# A helical minibinder against aspartate 1-decarboxylase

The starting design was an 80-residue minibinder that laid its second and third helices against aspartate 1-decarboxylase from an Acidobacteriota bacterium.

Target sequence: MRTLLHAVIENATVTHVGGSLALRVDAFVLRAAEILPFERVEVVNLTTGEHVQAWVEPAAEGSGEIRIHGGARMGDAIAILAFVHLHEGQTLEHRARFVKLDAENRVTSAT

Starting binder: MKLTREEVEERLEELGEEFREYLEENPGITKDEFREAAEEFFKKVKRLMALYGPTEEEEREIIFNQTDLVMKMRAKLGLN

Predicted complex (target, then binder):
């Protein structure tokens, strides 16, 4: 069994703070990253260095919403990482996705 | 209308069985179809959380447990 990086949203801008314990992410961004609704993610606050775990929930597609429960302020930059646990035979064809966002959280690259 | 801890656990088991049965009935499921099914499953889980009213620690535990189960099913189906 190996833990592999599945997807990275490289630089998202926090637009809202508080409310639900979920990390709420524009559904278009989740789809581009191939991250499922309710998937567990690691959030790295690139502004402060803080790390938290959350599950994702979809926000309105095209909204640019990135809402975190706490541990960040509006305007902070975060990275969102998803991991998978694969058996050895599955790892040979595994490829992580990397998604880049602009300042309005629109997808500019998905590789 | 509130659920007890025991009632929410029973209902979570029932939802999990329904999801597993759905996957068994759809062996050719695509990535997009799996995403839709998982989203519907979690909408039901969220509704149960609202009826139960867990502490923050309980909600994280419950949701992460369900997420881990769904992600294992995704991996088993080769849909990563």
């Amino acid at each position: 069994m190996r833990t592999l990086l599945h997807a990275v949203i490289e630089n998202a801008t926090v637009t809202h703070v508080g409310g639900s314990l979920a990390l709420r992410v524009d559904a278009f961004v989740l789809r581009a990253a191939e991250i499922l609704p309710f998937e567990r993610v690691e959030v790295v606050n690139l502004t402060t260095g803080e790390h938290v775990q959350a599950w994702v929930e979809p926000a309105a597609e095209g909204s640019g919403e990135i809402r975190i429960h706490g541990g960040a302020r509006m305007g902070d930059a975060i990275a969102i990482l998803a991991f998978v646990h694969l058996h050895e035979g599955q790892t040979l064809e595994h490829r992580a996705r990397f998604v880049k966002l602009d300042a309005e959280n629109r997808v500019t690259s998905a590789t | 209308m509130k659920l007890t801890r025991e009632e929410v656990e029973e209902r979570l088991e029932e939802l999990g069985e329904e999801f597993r049965e759905y996957l068994e009935e759809n062996p050719g499921i695509t990535k997009d179809e799996f995403r839709e099914a998982a989203e519907e499953f979690f909408k039901k889980v969220k509704r149960l959380m609202a009826l139960y009213g867990p502490t923050e620690e309980e909600e994280r535990e419950i949701i992460f447990n369900q997420t881990d189960l769904v992600m294992k099913m995704r991996a088993k189906l080769g849909l990563n």

Helix 2 ran along the target's Glu34–Pro37 loop toward Phe38 and Glu57. Helix 3 reached from the target's Leu21 across Trp55, Arg40 and Glu39 to Leu36.

All structures and binding changes here came from a computational model, and none was measured. Each candidate was made from, and compared with, the best design so far, called the parent.

## Helix 2 and the neighbouring face of helix 3

The first candidate was R35W/E39L/M49I. Binder Arg35 had touched target Leu36 and Pro37 and hydrogen-bonded to the Ile35 backbone, binder Glu39 had rested on Pro37, and Met49 had no lasting contact. The interface was predicted to become stronger, and this became the parent. Trp35 kept the old contacts and added target Leu30, Arg31 and Pro58, Leu39 also reached Pro58, and Ile49 stayed clear. Covering this largely nonpolar patch with hydrophobic side chains probably helped. Binder Glu36 also gained a salt bridge to target Arg31, and binder Arg74 a hydrogen bond to His6.

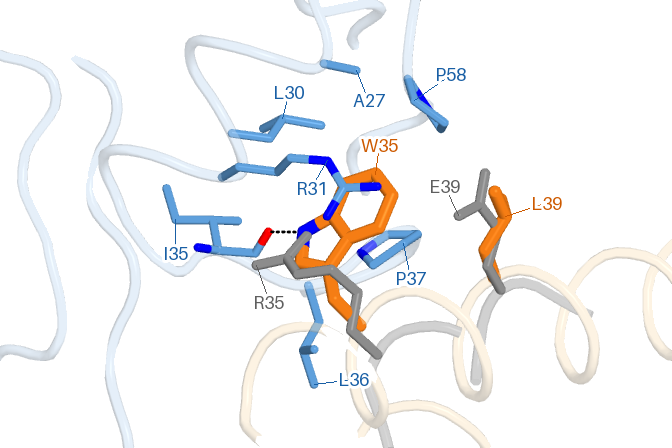
R35W/E39L near target Leu30, Arg31, Pro37 and Pro58, with old side chains gray, new ones orange and target residues blue. The close-ups each come from a single predicted structure, whose polar contacts are dashed; the discussion ignores those that don't recur across predictions.

In F42L/K46R/I63Y, all three original residues had touched target Phe38, with Lys46 also pairing with Glu57 and Ile63 meeting Trp55. Much weaker binding than the parent's was expected. Leu42 and Tyr63 kept their partners, but Arg46 left Phe38 and approached target Arg24, while binder Thr67 lost its hydrogen bond to the Phe38 backbone. Charge repulsion and a disturbed fit may both have contributed.

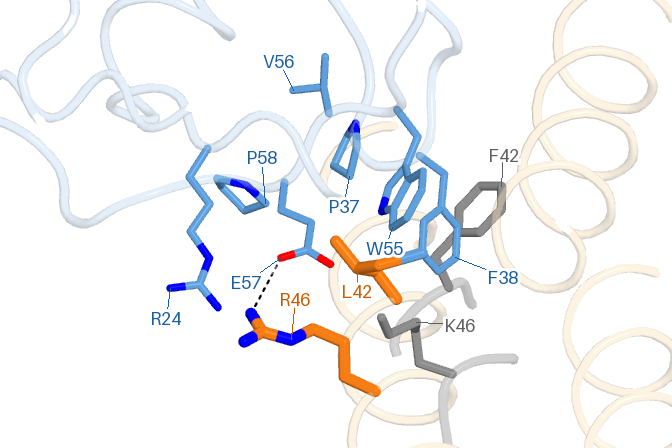
K46R/F42L near target Arg24, Phe38 and Glu57.

R74E/A75L changed helix 3, where Arg74 had engaged target His6, Leu36 and Glu39, and Ala75 had only grazed Leu86 and Gln90. In the model, it performed worse than the parent. Leu75 settled against target Leu86, but Glu74 kept only Leu36. Reversing the charge removed the salt bridge to target Glu39, a likely cost.

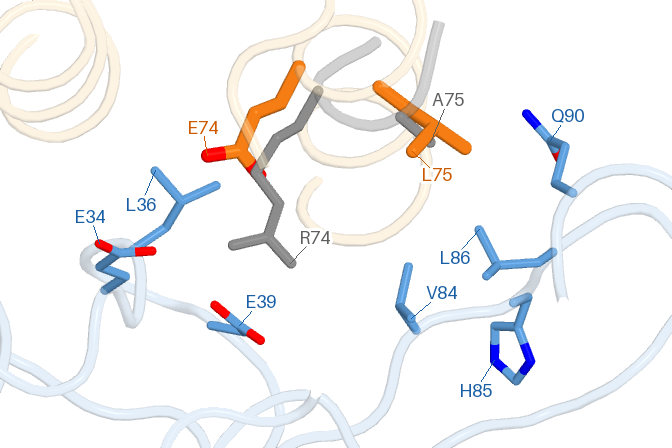
R74E/A75L near target Leu36, Glu39 and Leu86.

W35F/F64Q altered two aromatics: Trp35, on the patch around target Pro37, and Phe64, against target Arg40, Ala54 and Trp55. This binder was predicted to hold the target far less well. Phe35, lacking the indole NH, made no bond to target Ile35 and also lost Leu36 and Pro58. Gln64 retained only Trp55, and the salt bridge from binder Asp68 to target Arg40 disappeared. Lost coverage at either site could explain the drop.

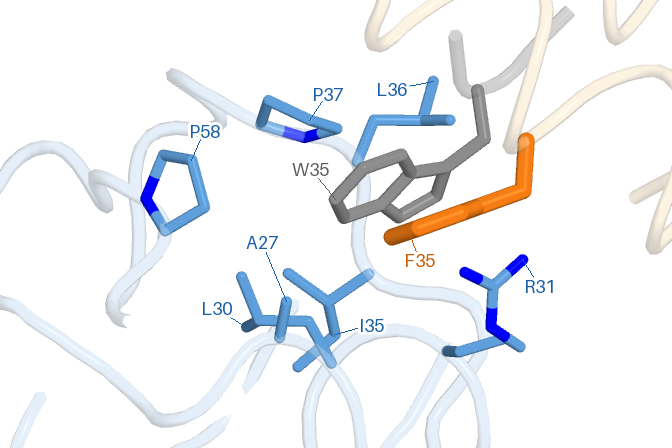
W35F near target Leu30, Ile35, Pro37 and Pro58.

W35R/L39E restored the starting residues at two positions that together had covered target Leu30, Pro37 and Pro58. The modelled interface weakened. Arg35 still bonded to the target's Ile35 backbone, but Leu30 and Pro58 were uncovered, and the added links to Arg31 and His6 were lost. Since Ile49 remained, the earlier gain probably came from positions 35 and 39.

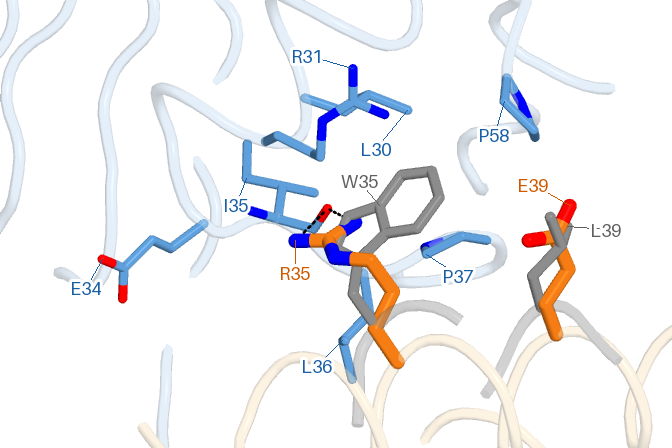
W35R/L39E near target Leu30, Pro37 and Pro58.

W35Y/K76N replaced the same broadly contacting tryptophan, plus a lysine with no persistent target partner. Predicted binding fell below the parent's. Tyr35 reached only target Leu36 and Pro37, Asn76 made no lasting contact, and binder Arg74 lost its bond to His6. An aromatic ring alone apparently could not reproduce tryptophan's fit.

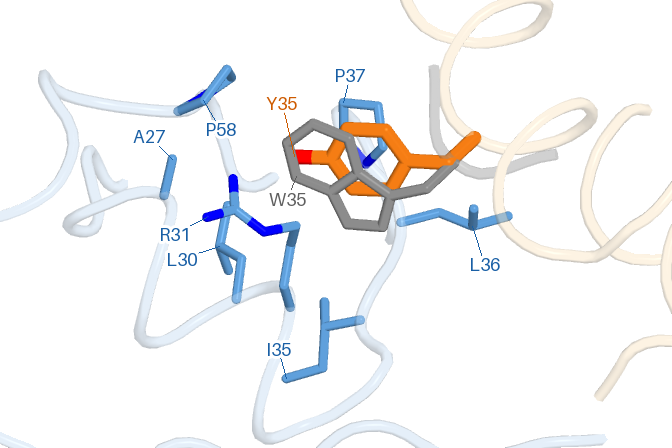
W35Y near target Ile35, Leu36 and Pro37.

In F34W/E36K, Phe34 had leaned on target Leu36, and Glu36 had paired with target Arg31. The candidate fared far worse in the prediction. Trp34 still met Leu36, but Lys36 found no partner, and binder Trp35 lost target Pro58 and its bond to Ile35. The bulkier ring, or a positive charge near Arg31, may have unsettled this stretch of helix.

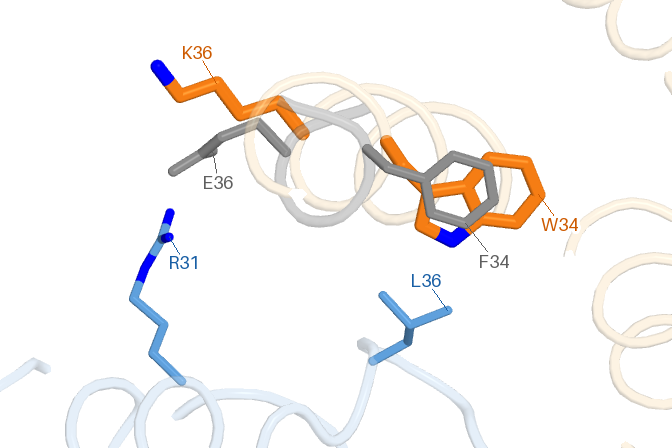
F34W/E36K near target Arg31 and Leu36.

## Around target Phe38 and Glu39

F42Y/T67S changed Phe42, which had touched target Phe38, and Thr67, which had bonded to that residue's backbone and touched Glu39. Tighter binding was predicted, and this became the new parent. Tyr42 kept Phe38 and hydrogen-bonded to target Trp55 and Glu57, while Ser67 bonded to the backbone at Phe38 and Arg40. Binder Phe41 and Val45 also closed around Phe38, though Lys46 left it. Well-placed hydroxyls around a better-enclosed ring plausibly explained the gain, but neither mutation was tested alone.

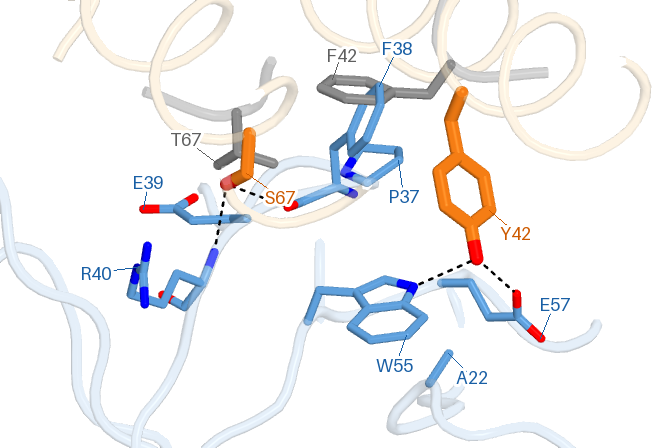
F42Y/T67S near target Phe38, Arg40, Trp55 and Glu57.

K31H/Y42W/M71Y replaced that tyrosine, along with Lys31, which had paired with target Glu34, and Met71, which had lain against target Leu36 and Glu39. The computed interface became much weaker. His31 touched Glu34 without a salt bridge. Trp42 traded target Trp55 and Glu57 for Pro37, Tyr71 turned toward Val84 and His85, and binder Phe41, Val45 and Gln66 lost Phe38. These changes could not be weighed separately.

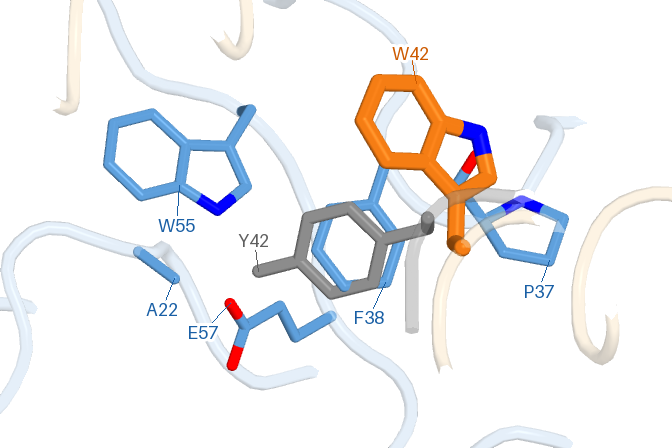
Y42W near target Pro37, Phe38, Trp55 and Glu57.

Y42W/V70Y/M71V changed Tyr42 and Met71 from those same parental contacts, plus Val70, which had touched target Phe38. Binding was expected to match the parent's, so the parent stayed. Trp42 made no hydrogen bonds but lay against target Pro37, Phe38, Glu57 and Pro58. Tyr70 kept Phe38, and Val71 kept only Glu39. New packing may have offset the lost bonds, suggesting that Trp42 alone did not explain the preceding drop.

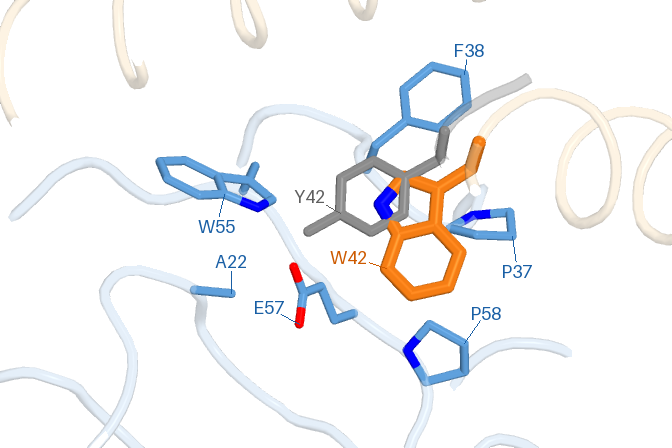
Y42W near target Phe38, Glu57 and Pro58.

W35R/N80Q altered Trp35, on the target's Leu30–Pro58 patch, and the terminal Asn80, which had touched target Val84 and bonded through its backbone to Arg97. It performed on par with the parent in the model and was not kept. Arg35 retained the bond to target Ile35 but lost Leu30 and Pro58, while Gln80 traded Arg97 for Leu86. Gln80 may have compensated, or arginine may have sufficed with binder Leu39 still covering Pro58.

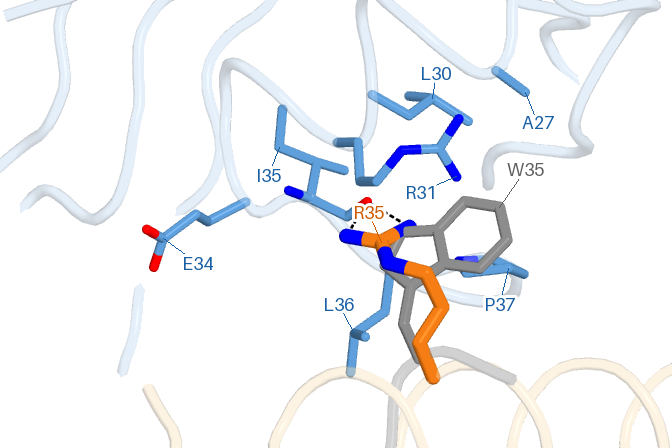
W35R near target Leu30, Ile35 and Pro37.

In A38Q/M71R, Ala38 had just brushed target residues 36–38, and Met71 had covered Leu36 and Glu39. This binder was expected to bind less well. Gln38 bonded to the target's Pro37 backbone and Arg71 to His85, but Arg71 gave up methionine's contacts and sat near target Arg40. That repulsion may have outweighed the new hydrogen bonds.

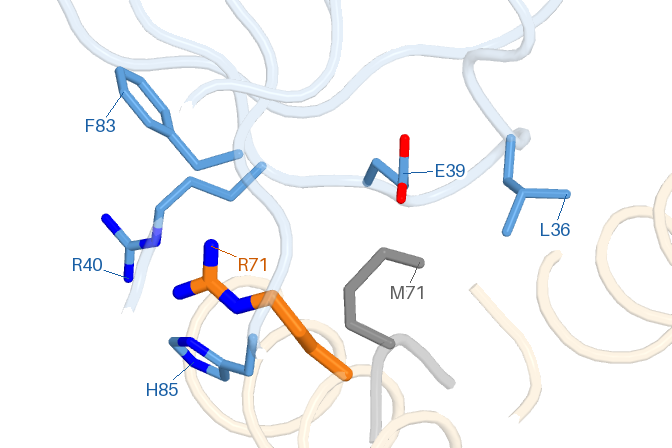
M71R near target Glu39, Arg40 and His85.

Y42I/N80Y removed the tyrosine bonded to target Trp55 and Glu57, and the asparagine beside Val84 and Arg97. The interface was predicted to weaken sharply. Ile42 touched only target Phe38 and Glu57, while Tyr80 spread over Val84, Leu86 and Gln90 without the Arg97 bond. Isoleucine offered neither tyrosine's hydroxyl nor tryptophan's broad surface, a plausible cause, though Tyr80 may have shared in it.

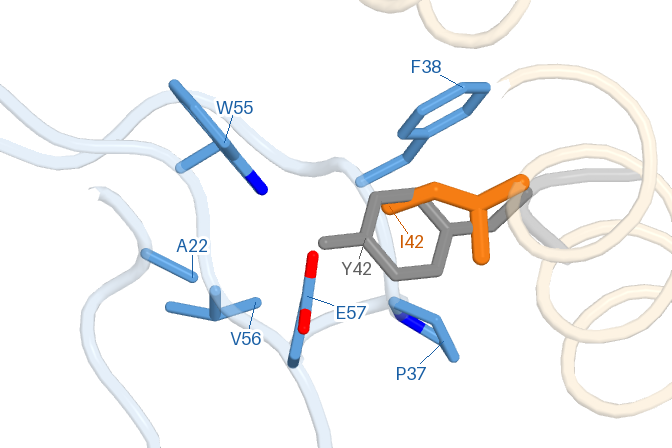
Y42I near target Phe38, Trp55 and Glu57.

## The charged flanks of the site

K31I/R74S replaced Lys31, paired with target Glu34 but close to Arg97, and Arg74, engaged with target His6, Leu36 and Glu39. Weaker binding was expected. Both new residues merely skimmed Leu36. Losing the salt bridges probably cost more than was gained by removing the repulsion from Arg97.

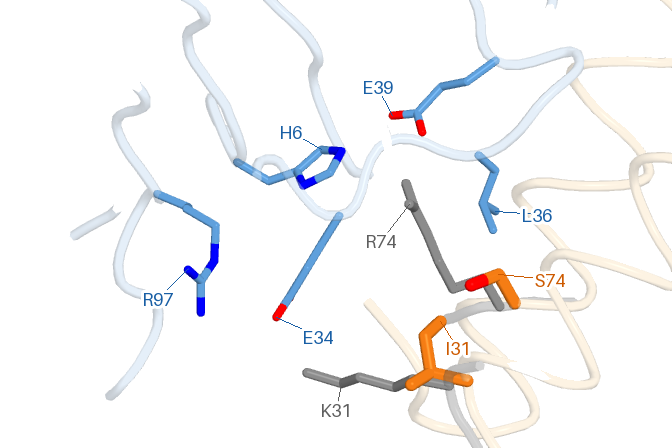
R74S/K31I near target His6, Glu34 and Glu39.

S67I/M71I/R74K changed a stripe of helix 3 that had bonded to the target backbone through Ser67, covered Leu36 and Glu39 through Met71, and held His6 and Glu39 through Arg74. It performed far worse than the parent in the model. Ile67 touched target Phe38 without hydrogen bonding, Ile71 lost steady contact, and Lys74 kept only Leu36 despite its positive charge. Binder Asp68 also lost target Arg40. The bulkier Ile67 may have hindered close approach, and lysine apparently could not replace arginine's geometry here.

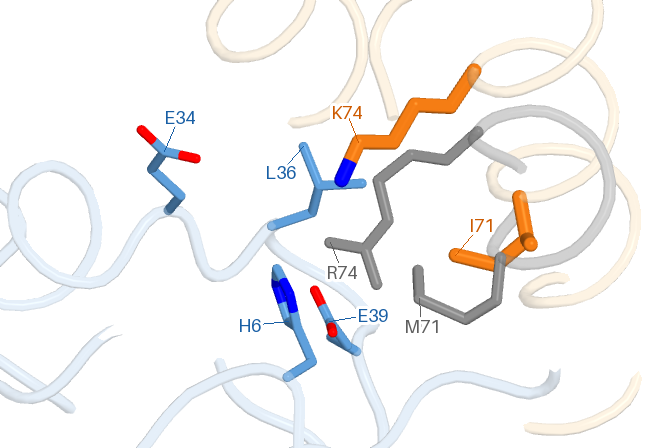
R74K/M71I near target His6, Leu36 and Glu39.

In E36V/F41Y, Glu36 had paired with target Arg31, and Phe41 had touched target Phe38. Predicted binding was about the same, and the parent was retained. Tyr41 kept its contact, while Val36 hardly reached Arg31. Binder Asp32 took over the salt bridge, which may have cushioned the change.

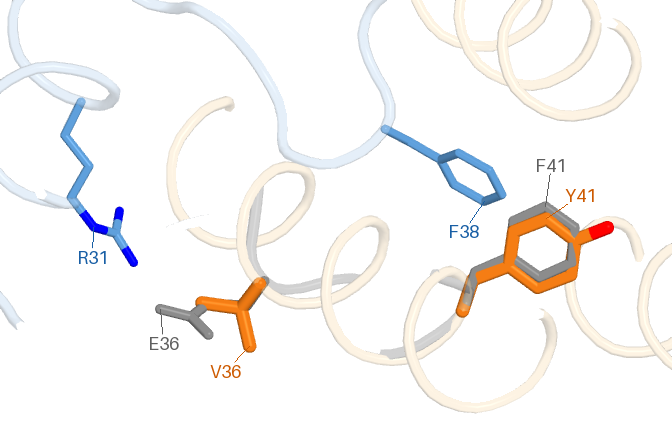
F41Y/E36V near target Arg31 and Phe38.

E59D/I63L/D68N made three conservative-looking swaps. Glu59 had lain against target Leu21 and Trp55, Ile63 against Phe38 and Trp55, and Asp68 had paired with Arg40. The modelled interface became far weaker. Asp59 and Leu63 both lost Trp55, and neutral Asn68 scarcely met Arg40. Small changes in length, branching and charge probably added up.

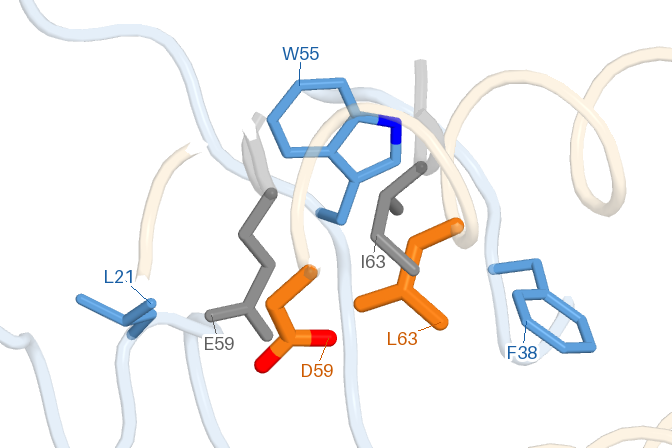
I63L/E59D near target Leu21, Phe38 and Trp55.

## The whole interface

The best design carried R35W/E39L/F42Y/M49I/T67S. Its interface was confidently modelled, and its predicted binding was far better than the starting design's.

Final binder: MKLTREEVEERLEELGEEFREYLEENPGITKDEFWEAALEFYKKVKRLIALYGPTEEEEREIIFNQSDLVMKMRAKLGLN

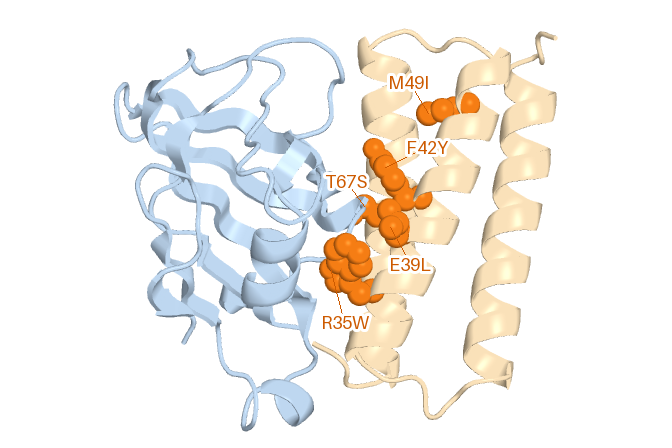
The final complex, with the target pale blue, the binder pale orange and side chains that differ from the start as orange spheres.

On helix 2, the predictions favored hydrophobic cover of target Pro37 and Pro58 by Trp35 and Leu39. Arginine, which shared tryptophan's backbone hydrogen bond, was tolerated at 35 in one combination. Position 42 suited a large aromatic beside target Phe38, with tyrosine adding hydrogen bonds to Trp55 and Glu57.

On helix 3, they favored a small hydroxyl at 67 facing the target backbone, Glu59, Ile63 and Phe64 over target Trp55, and methionine or possibly valine at 71. The preferred charges were Lys31 opposite target Glu34, Asp68 opposite Arg40, and Arg74 opposite Glu39 and His6.

Because mutations always came in groups, each preference remained an inference. Overall, the predictions argued against uncovering target Trp55, removing those charge pairs or the hydroxyl at 67, and bringing positive side chains near target Arg24, Arg31 or Arg40.